Biochemist: The target is a bacterial DUF2000 domain-containing protein, with this sequence: MDHDTKIGIIVRDDLQTWQKLNVTAFLVAGIAAAAPETIGEPYEDGSGNTYLFILGQPVYVFAASAEHLQRTRNRALSREVPLAIYTKDMFATSNDKDNRAVVKAVQAEDLDIVGLALRADRKTFDKIVNGLKLHA

The starting design is a 93-residue minibinder: DAAEERRRLYRRLILRQARRVAEKLGDEDADEVVERLEEYLENYPDFDEEDLDFLDRFVDILYDGGDYYEAEKVLAEAVEHLEERARRRRRRR

Backbone model:
């Protein structure tokens, strides 16, 4: 079935590999929660065992500079597209409450963005991510 | 609401970038463009898709290492577009 929306994850290109993986995993959860229709059906194997669902549509993963993450955030804001965000300060915390606090403490202009996730219709998505490169 | 907060944030961010250009160039033409943008933003809460296309071009010049003089020129064009739309909205229906 064709998907009318695209899902994208943008990670900062200077992160360590494990950070990129971790950031991606956390951010995609926000998309799935905000748009449950993106989640596929549960799996069953040939013996009848069942497994949890995962996303039912592709995810585009980009790598970007800090500056291009700022641009991407601004383009999503201007088009009123909700974002999931991960900031560098969140690596220094040990729980969800502290994560929320370190983001709240910083004005939007000053956030040290290391990851973003968004879902939008194809046209809007393409405008927001225009000029970014898919992660190698 | 969340959408209104995102619009307010974007307007603040675009104005900050416009001010940066004017500061870097240090000329009266750039200062006047920023003042016109500020006045527009005080009166109008949103941008339509055409507005955003103009503003995206301005932003691209800045983020892709472009000339500040080119950025100012493109910003002036965007502001003219915003003002023309405002005039049409006041005259209409």
């Amino acid at each position: 079935m064709d998907h009318d929306t695209k899902i994208g994850i943008i990670v900062r290109d200077d992160l360590q590999t494990w950070q990129k993986l971790n950031v991606t995993a956390f951010l995609v959860a926000g998309i799935a929660a905000a748009a449950p229709e993106t989640i596929g059906e549960p799996y069953e194997d040939g013996s009848g065992n069942t497994y949890l669902f995962i996303l039912g549509q592709p995810v585009y993963v980009f790598a970007a500079s800090a500056e291009h993450l700022q641009r991407t955030r601004n383009r999503a804001l201007s088009r009123e597209v909700p974002l999931a965000i991960y900031t560098k300060d969140m690596f220094a915390t040990s729980n969800d409450k502290d994560n929320r606090a370190v983001v709240k403490a910083v004005q939007a202009e000053d956030l040290d963005i290391v990851g973003l996730a968004l879902r939008a219709d194809r046209k809007t998505f393409d405008k927001i991510v225009n000029g970014l490169k898919l992660h190698a | 609401d969340a959408a209104e907060e995102r619009r307010r944030l974007y307007r603040r961010l675009i104005l900050r970038q416009a001010r940066r250009v004017a500061e870097k160039l240090g000329d009266e033409d750039a200062d006047e463009v920023v003042e016109r943008l500020e006045e527009y933003l005080e009166n109008y809460p949103d941008f339509d898709e055409e507005d955003l296309d103009f503003l995206d071009r301005f932003v691209d010049i800045l983020y892709d290492g472009g000339d500040y003089y080119e950025a100012e020129k493109v910003l002036a064009e965007a502001v003219e577009h915003l003002e023309e739309r405002a005039r049409r909205r006041r005259r209409r229906r």

Where do the two meet?

Structural biologist: Mainly along a target helix running from E67 to R79 and the loop after it, with the target's A108, E109 and K127 alongside. Binder helix 1 lies against the target's L77, E80 and E109, while helix 3 presents acidic side chains to the target's R71, R75, R79 and K127. All the structures and binding outcomes here are computed predictions, with no experiment behind them.

Biochemist: Each round is compared with the best design so far, the template. Would the binder bind better or worse after L52→M?

Structural biologist: Worse, by the prediction. L52, on helix 3, rests against the target's S78 and R79, and with methionine the binder has no reliable placement. A compact, branched leucine may fit there better than a longer, more flexible chain. The starting design remains the template.

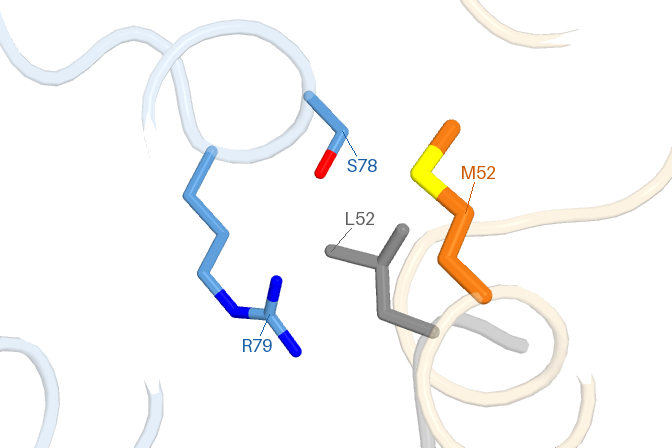
L52→M beside target S78 and R79, with the old side chain gray, the new one orange and target residues blue. Throughout, dashed lines are the polar contacts of just the one model drawn; a bond that most other predictions lack is treated as absent in the text.

Biochemist: Does A3→I sacrifice binding strength?

Structural biologist: Yes, predicted strength falls. A3, at the start of helix 1, only grazes the target's E80. The isoleucine variant cannot be placed with confidence, and so faint a contact does little to explain why. Alanine stays.

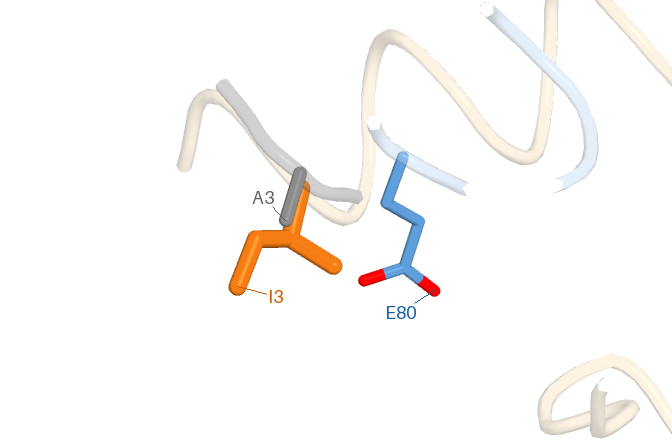
A3→I near target E80, laid onto the template's pose.

Biochemist: How does a variant with R12→W, R16→A and V59→A fare against the template?

Structural biologist: It is predicted to fare worse. On helix 1, R12 forms a salt bridge with the target's E109 and R16 leans on that same glutamate; on helix 3, V59 touches the target's R71. The swaps remove two positive charges near an acid and shrink a nonpolar contact. No dependable binding mode emerges, and the blame cannot be assigned to any one swap.

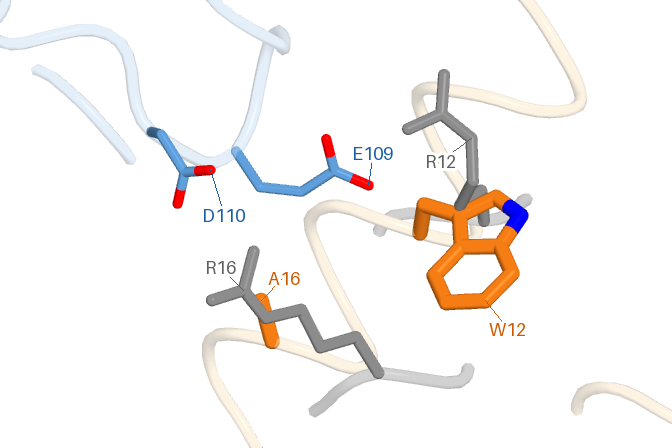
R16→A and R12→W near target E109 and D110, laid onto the template's pose.

Biochemist: Does the D64→M variant bind less or more avidly?

Structural biologist: Less avidly, as modelled. D64, on helix 3, hydrogen-bonds to the target's H68 and pairs with its R71. Methionine cannot stand in for a carboxylate in either role, which may be why the variant's position is uncertain.

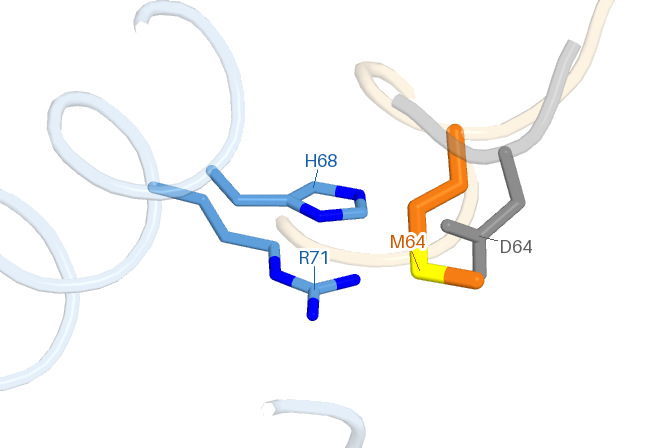
D64→M near target H68 and R71, laid onto the template's pose.

Biochemist: Does E49→L leave binding unchanged?

Structural biologist: No, computed binding goes down. E49, also on helix 3, makes a salt bridge with the target's K127. Leucine offers that lysine no countercharge, a plausible reason why no convincing complex appears. The template is still the starting design.

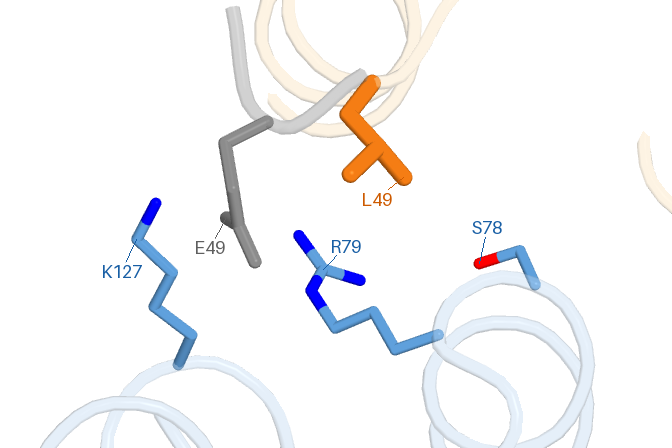
E49→L with target S78, R79 and K127.

Biochemist: Would binding be better or worse after R6→M?

Structural biologist: Better, the prediction says. R6, on helix 1, lies against the target's L77 and E80 and hydrogen-bonds to the backbone of that glutamate. Methionine gives up the bond, keeps both packing contacts and also reaches the target's V81. A nonpolar chain probably suits this leucine and valine patch. Elsewhere, binder D56 now nestles against target R75. This variant becomes the template.

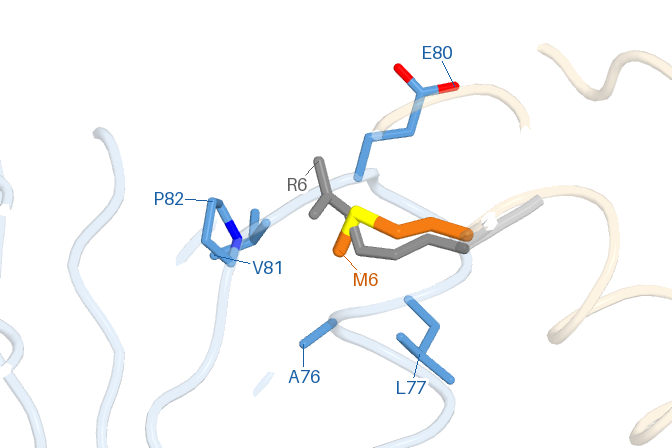
R6→M among target residues including L77, E80 and V81.

Biochemist: Do E35→D, Y63→M and R89→E together sacrifice strength?

Structural biologist: No, predicted strength improves greatly, and all three carry forward. Y63, on helix 3, contacts the target's E67 and R71; methionine keeps both and adds the target's H68. Binder Q17 gains a hydrogen bond to the backbone of target E67 and packing against target R71, and binder R20 bonds to the backbone of target E109. Binder L9 loses touch with target A108.

Binder positions 35 and 89, on helices 2 and 4, make no lasting target contact before or after. That suggests the flexible methionine lets the binder settle more snugly, but this round does not isolate it.

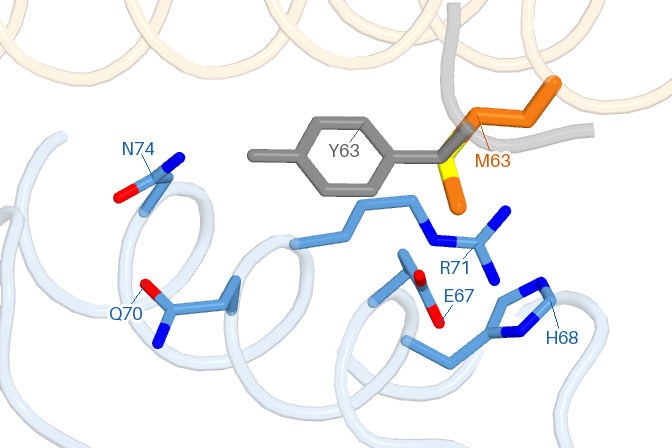
Y63→M with target E67, H68, Q70, R71 and N74.

Biochemist: How does Y10→G fare?

Structural biologist: It fares better in the prediction and becomes the template. Y10, on helix 1, sits against the target's N74 and S78, whereas glycine only brushes those two and L77. Meanwhile binder A3 and R7 gain packing against target E80, and R7 gains a salt bridge to it. Removing the bulky ring may let the helix lie closer, so that its neighbours gain more than position 10 loses.

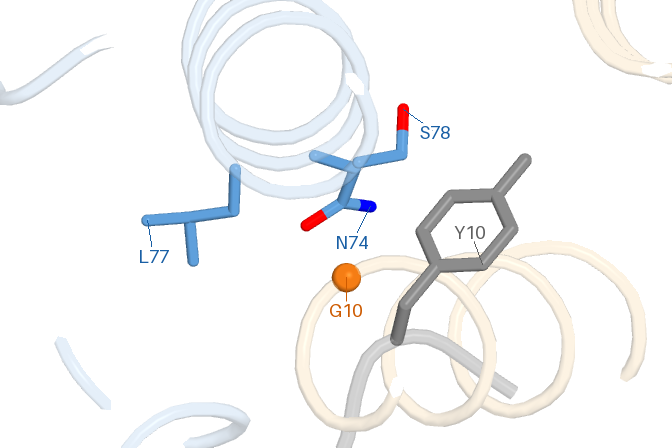
Y10→G facing target N74, L77 and S78.

Biochemist: Does G10→D bind less or more avidly than that template?

Structural biologist: Far less avidly, as computed. Where glycine skims the target helix, aspartate leaves the binder without a credible placement. Since glycine also beats tyrosine, the likely lesson is that room is scarce here, and burying a charge would add to the cost. Glycine stays.

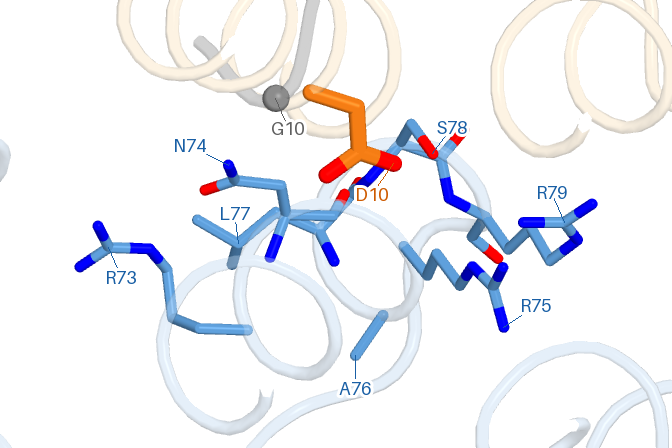
G10→D against target R73 through R79, laid onto the template's pose.

Biochemist: Does E50→K leave binding unchanged?

Structural biologist: Yes, predicted binding is about the same. Although it follows E49 on binder helix 3, position 50 has no persistent target contact with either side chain, which probably makes the charge reversal harmless. The swap is not kept.

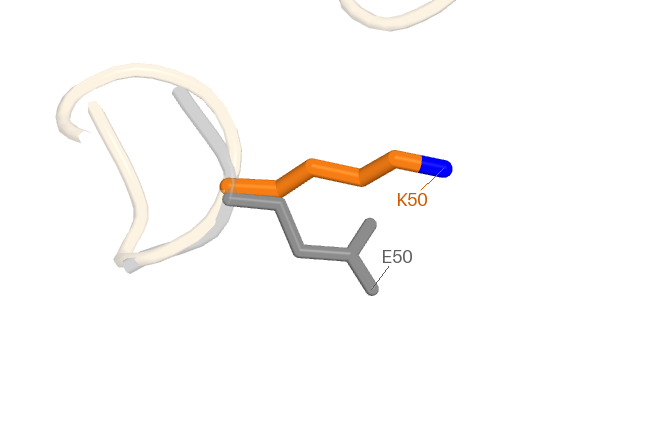
E50→K, with no target residue close enough to draw.

Biochemist: Would binding be better or worse after K24→R, E70→L and L82→G in the binder?

Structural biologist: Far worse, according to the prediction, with no trustworthy complex. K24, on helix 1, forms a salt bridge with the target's E67, while binder E70 and L82, on helix 4, have no steady target partner. Arginine keeps the charge but changes its geometry, and glycine could destabilize helix 4. These possible causes cannot be separated.

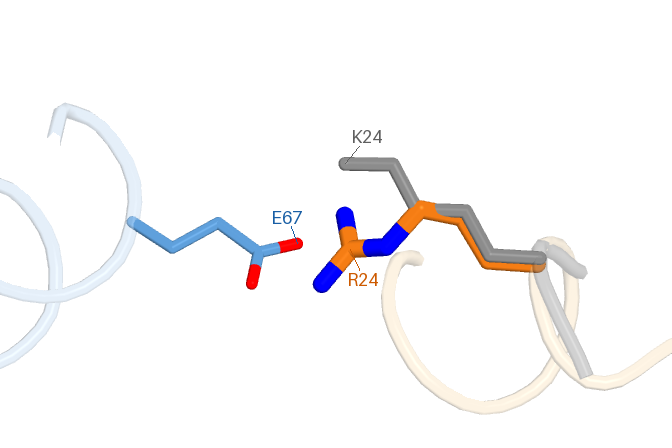
K24→R near target E67, laid onto the template's pose.

Biochemist: Does the binder swap A71→M sacrifice strength?

Structural biologist: No, strength is expected to be preserved. Neither alanine nor methionine at this helix 4 position consistently reaches the target, so the extra bulk seems to add nothing. The template stands.

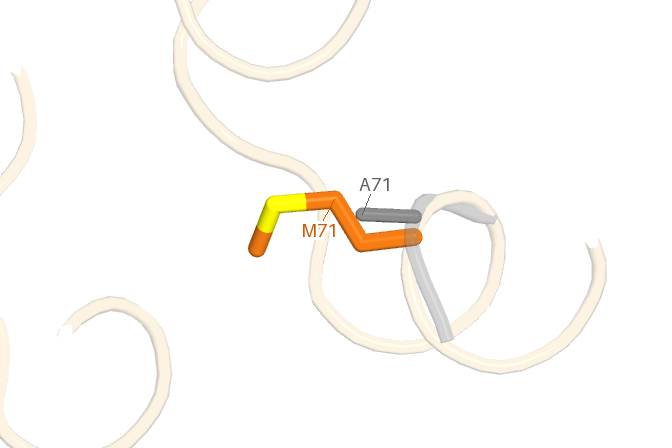
Binder A71→M, with no target residue close enough to draw.

Biochemist: How does R57→E fare?

Structural biologist: About equally, as modelled. Another acid on helix 3 might seem suited to the target's arginines, but position 57 does not steadily engage the target with either charge. R57 stays.

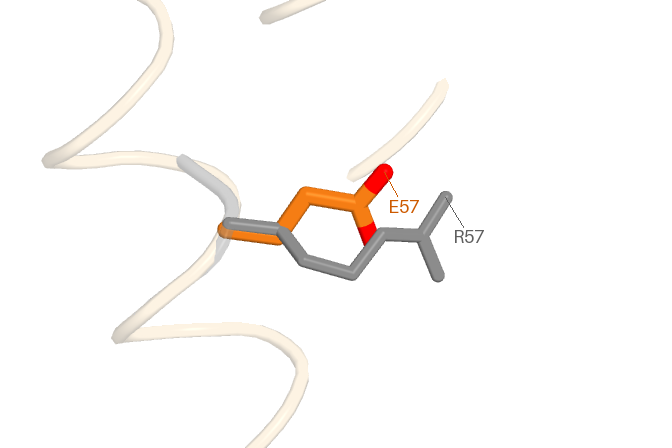
R57→E, with no target residue close enough to draw.

Biochemist: With R7→Q, R16→F and R20→Y, is binding less or more avid?

Structural biologist: About equally avid, in the prediction. These helix 1 arginines form salt bridges with the target's E80, E109 and D110, respectively. Afterwards Q7 rests on target S78, F16 still lies against target E109, and Y20 gives up its E109 contacts and just grazes target E67. All three bridges vanish, so either they contribute little, as is common for exposed ion pairs, or the new packing compensates. The template keeps its arginines.

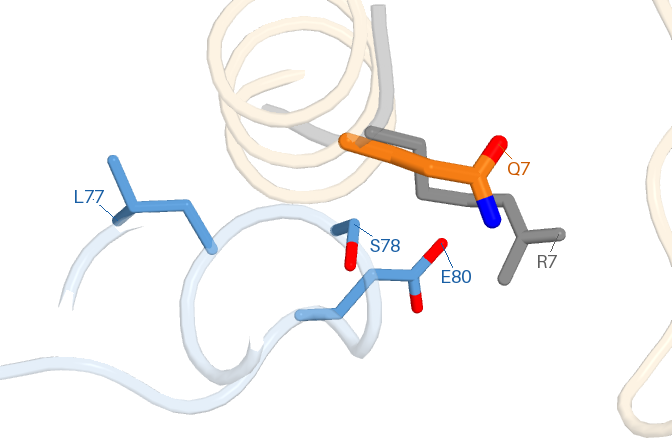
R7→Q with target L77, S78 and E80.

Biochemist: Does D56→W leave binding unchanged?

Structural biologist: No, predicted binding drops sharply. D56, on helix 3, lies against the target's R75 and bridges to both R75 and R79. Tryptophan spreads over the target's R71, N74 and R75 and hydrogen-bonds to its S78, but balances neither charge. Binder V59 also loses target R71, and binder L13 trades its backbone hydrogen bond to target N74 for packing. Charge pairing appears to matter more here than touching more residues.

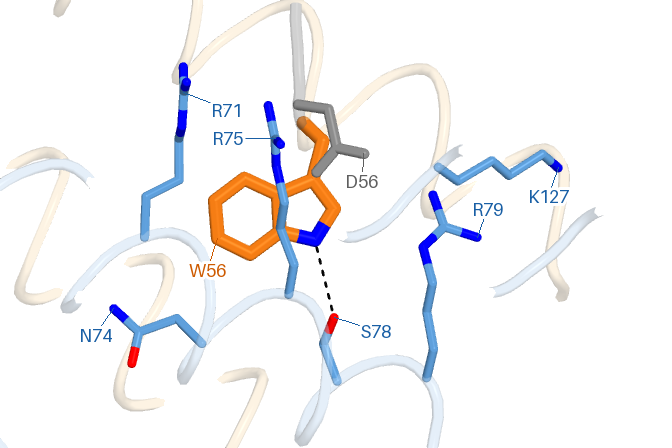
D56→W with target R71, N74, R75, S78, R79 and K127.

Biochemist: Would binding be better or worse after M6→L, L52→A and M63→Y?

Structural biologist: Far worse, as computed, and the binder's position becomes uncertain. Three packing sites change at once: M6 against target L77 and E80, L52 against target S78 and R79, and M63 against target E67, H68 and R71. Leucine has less reach, alanine fills less space, and tyrosine restores a rigid ring. Any of them could contribute, and none is kept.

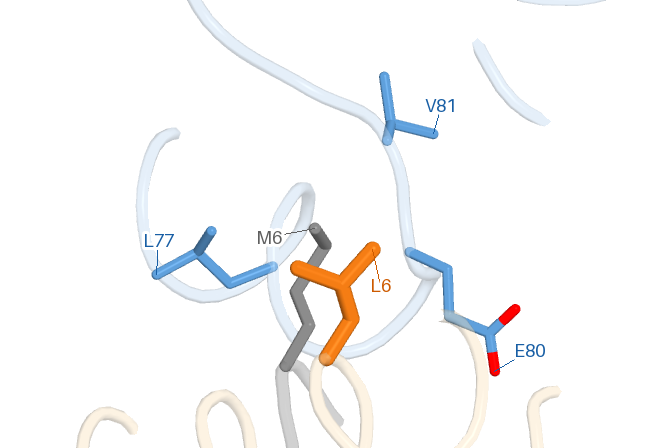
M6→L near target L77, E80 and V81, laid onto the template's pose.

Biochemist: Does A3→R sacrifice strength?

Structural biologist: No, modelled strength is preserved. Arginine touches the target's E80 as alanine does, without forming a salt bridge. Size alone therefore seems unlikely to explain the isoleucine result at this end of helix 1, although that came from a different template. A3 stays.

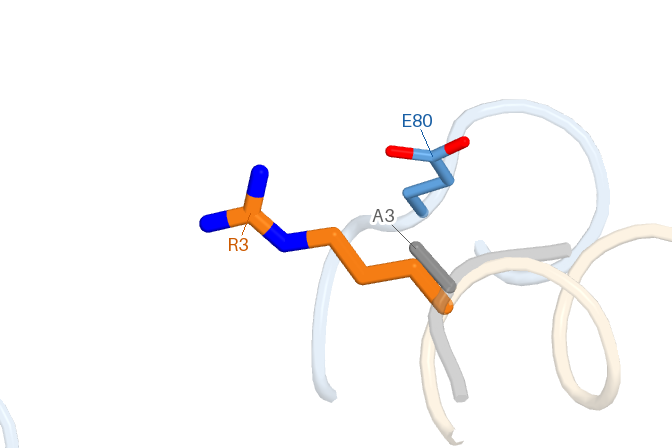
A3→R beside target E80.

Biochemist: How does L13→Y fare?

Structural biologist: It is predicted to fare far worse. L13, on helix 1, fits against the target's R73, A108 and E109, with a backbone hydrogen bond to its N74. Tyrosine keeps most of this but exchanges target E109 for L77. That modest shift hardly explains so large a loss; perhaps the longer, rigid side chain fits the hollow poorly.

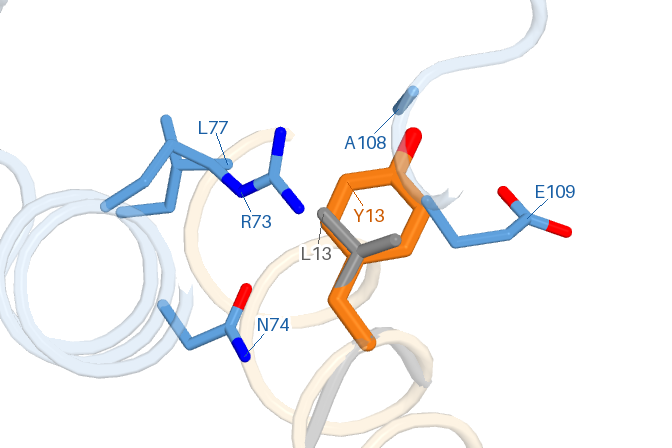
L13→Y with target R73, N74, L77, A108 and E109.

Biochemist: Does R7→K bind less or more avidly?

Structural biologist: About equally avidly, by the prediction. Lysine reproduces both the packing and the salt bridge between this helix 1 position and the target's E80, so either positive side chain seems to serve. The template is unchanged.

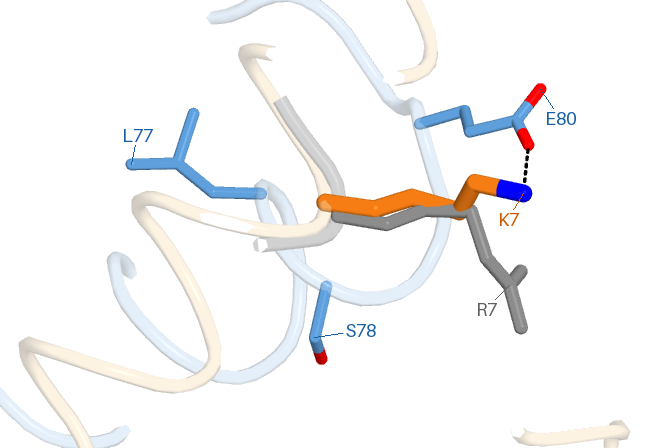
R7→K with target L77, S78 and E80.

Biochemist: Which design comes out best overall?

Structural biologist: The one carrying R6→M, Y10→G, E35→D, Y63→M and R89→E. It is predicted to bind far better than the start, with a confidently modelled interface. Its sequence is: DAAEEMRRLGRRLILRQARRVAEKLGDEDADEVVDRLEEYLENYPDFDEEDLDFLDRFVDILMDGGDYYEAEKVLAEAVEHLEERARRERRRR

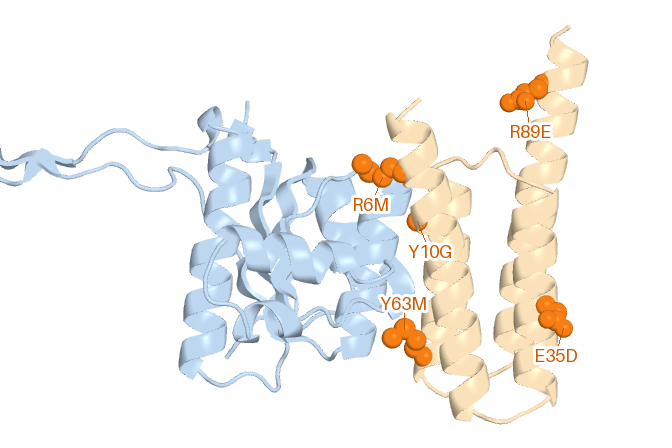
The whole final complex, with the target pale blue, the binder pale orange and side chains that differ from the start as orange spheres.

Biochemist: So what does this target want from a binder?

Structural biologist: The predictions favor two helices with different jobs. Helix 3 supplies acids to the target's basic patch: E49 to K127, D53 to R79 and K127, D56 to R75 and R79, and D60 to R71 and R75. Single swaps support binder E49 and especially D56. Binder D64 helps in the starting design, though it is not among the final contacts. Around those acids, the predictions favor leucine at 52 and probably methionine at 63, which is never changed alone.

On helix 1 they favor close fit: methionine at 6 against the target's L77, glycine at 10, and leucine at 13 between the target's R73, A108 and E109. Binder Q17 adds hydrogen bonds and K24 a salt bridge, while the arginines at 7, 16 and 20 look replaceable.

They argue against bulk or an acid at binder position 10, tyrosine at 13, and trading the paired acids of helix 3 for hydrophobic side chains. Single swaps at positions that do not reach the target bring no predicted gain.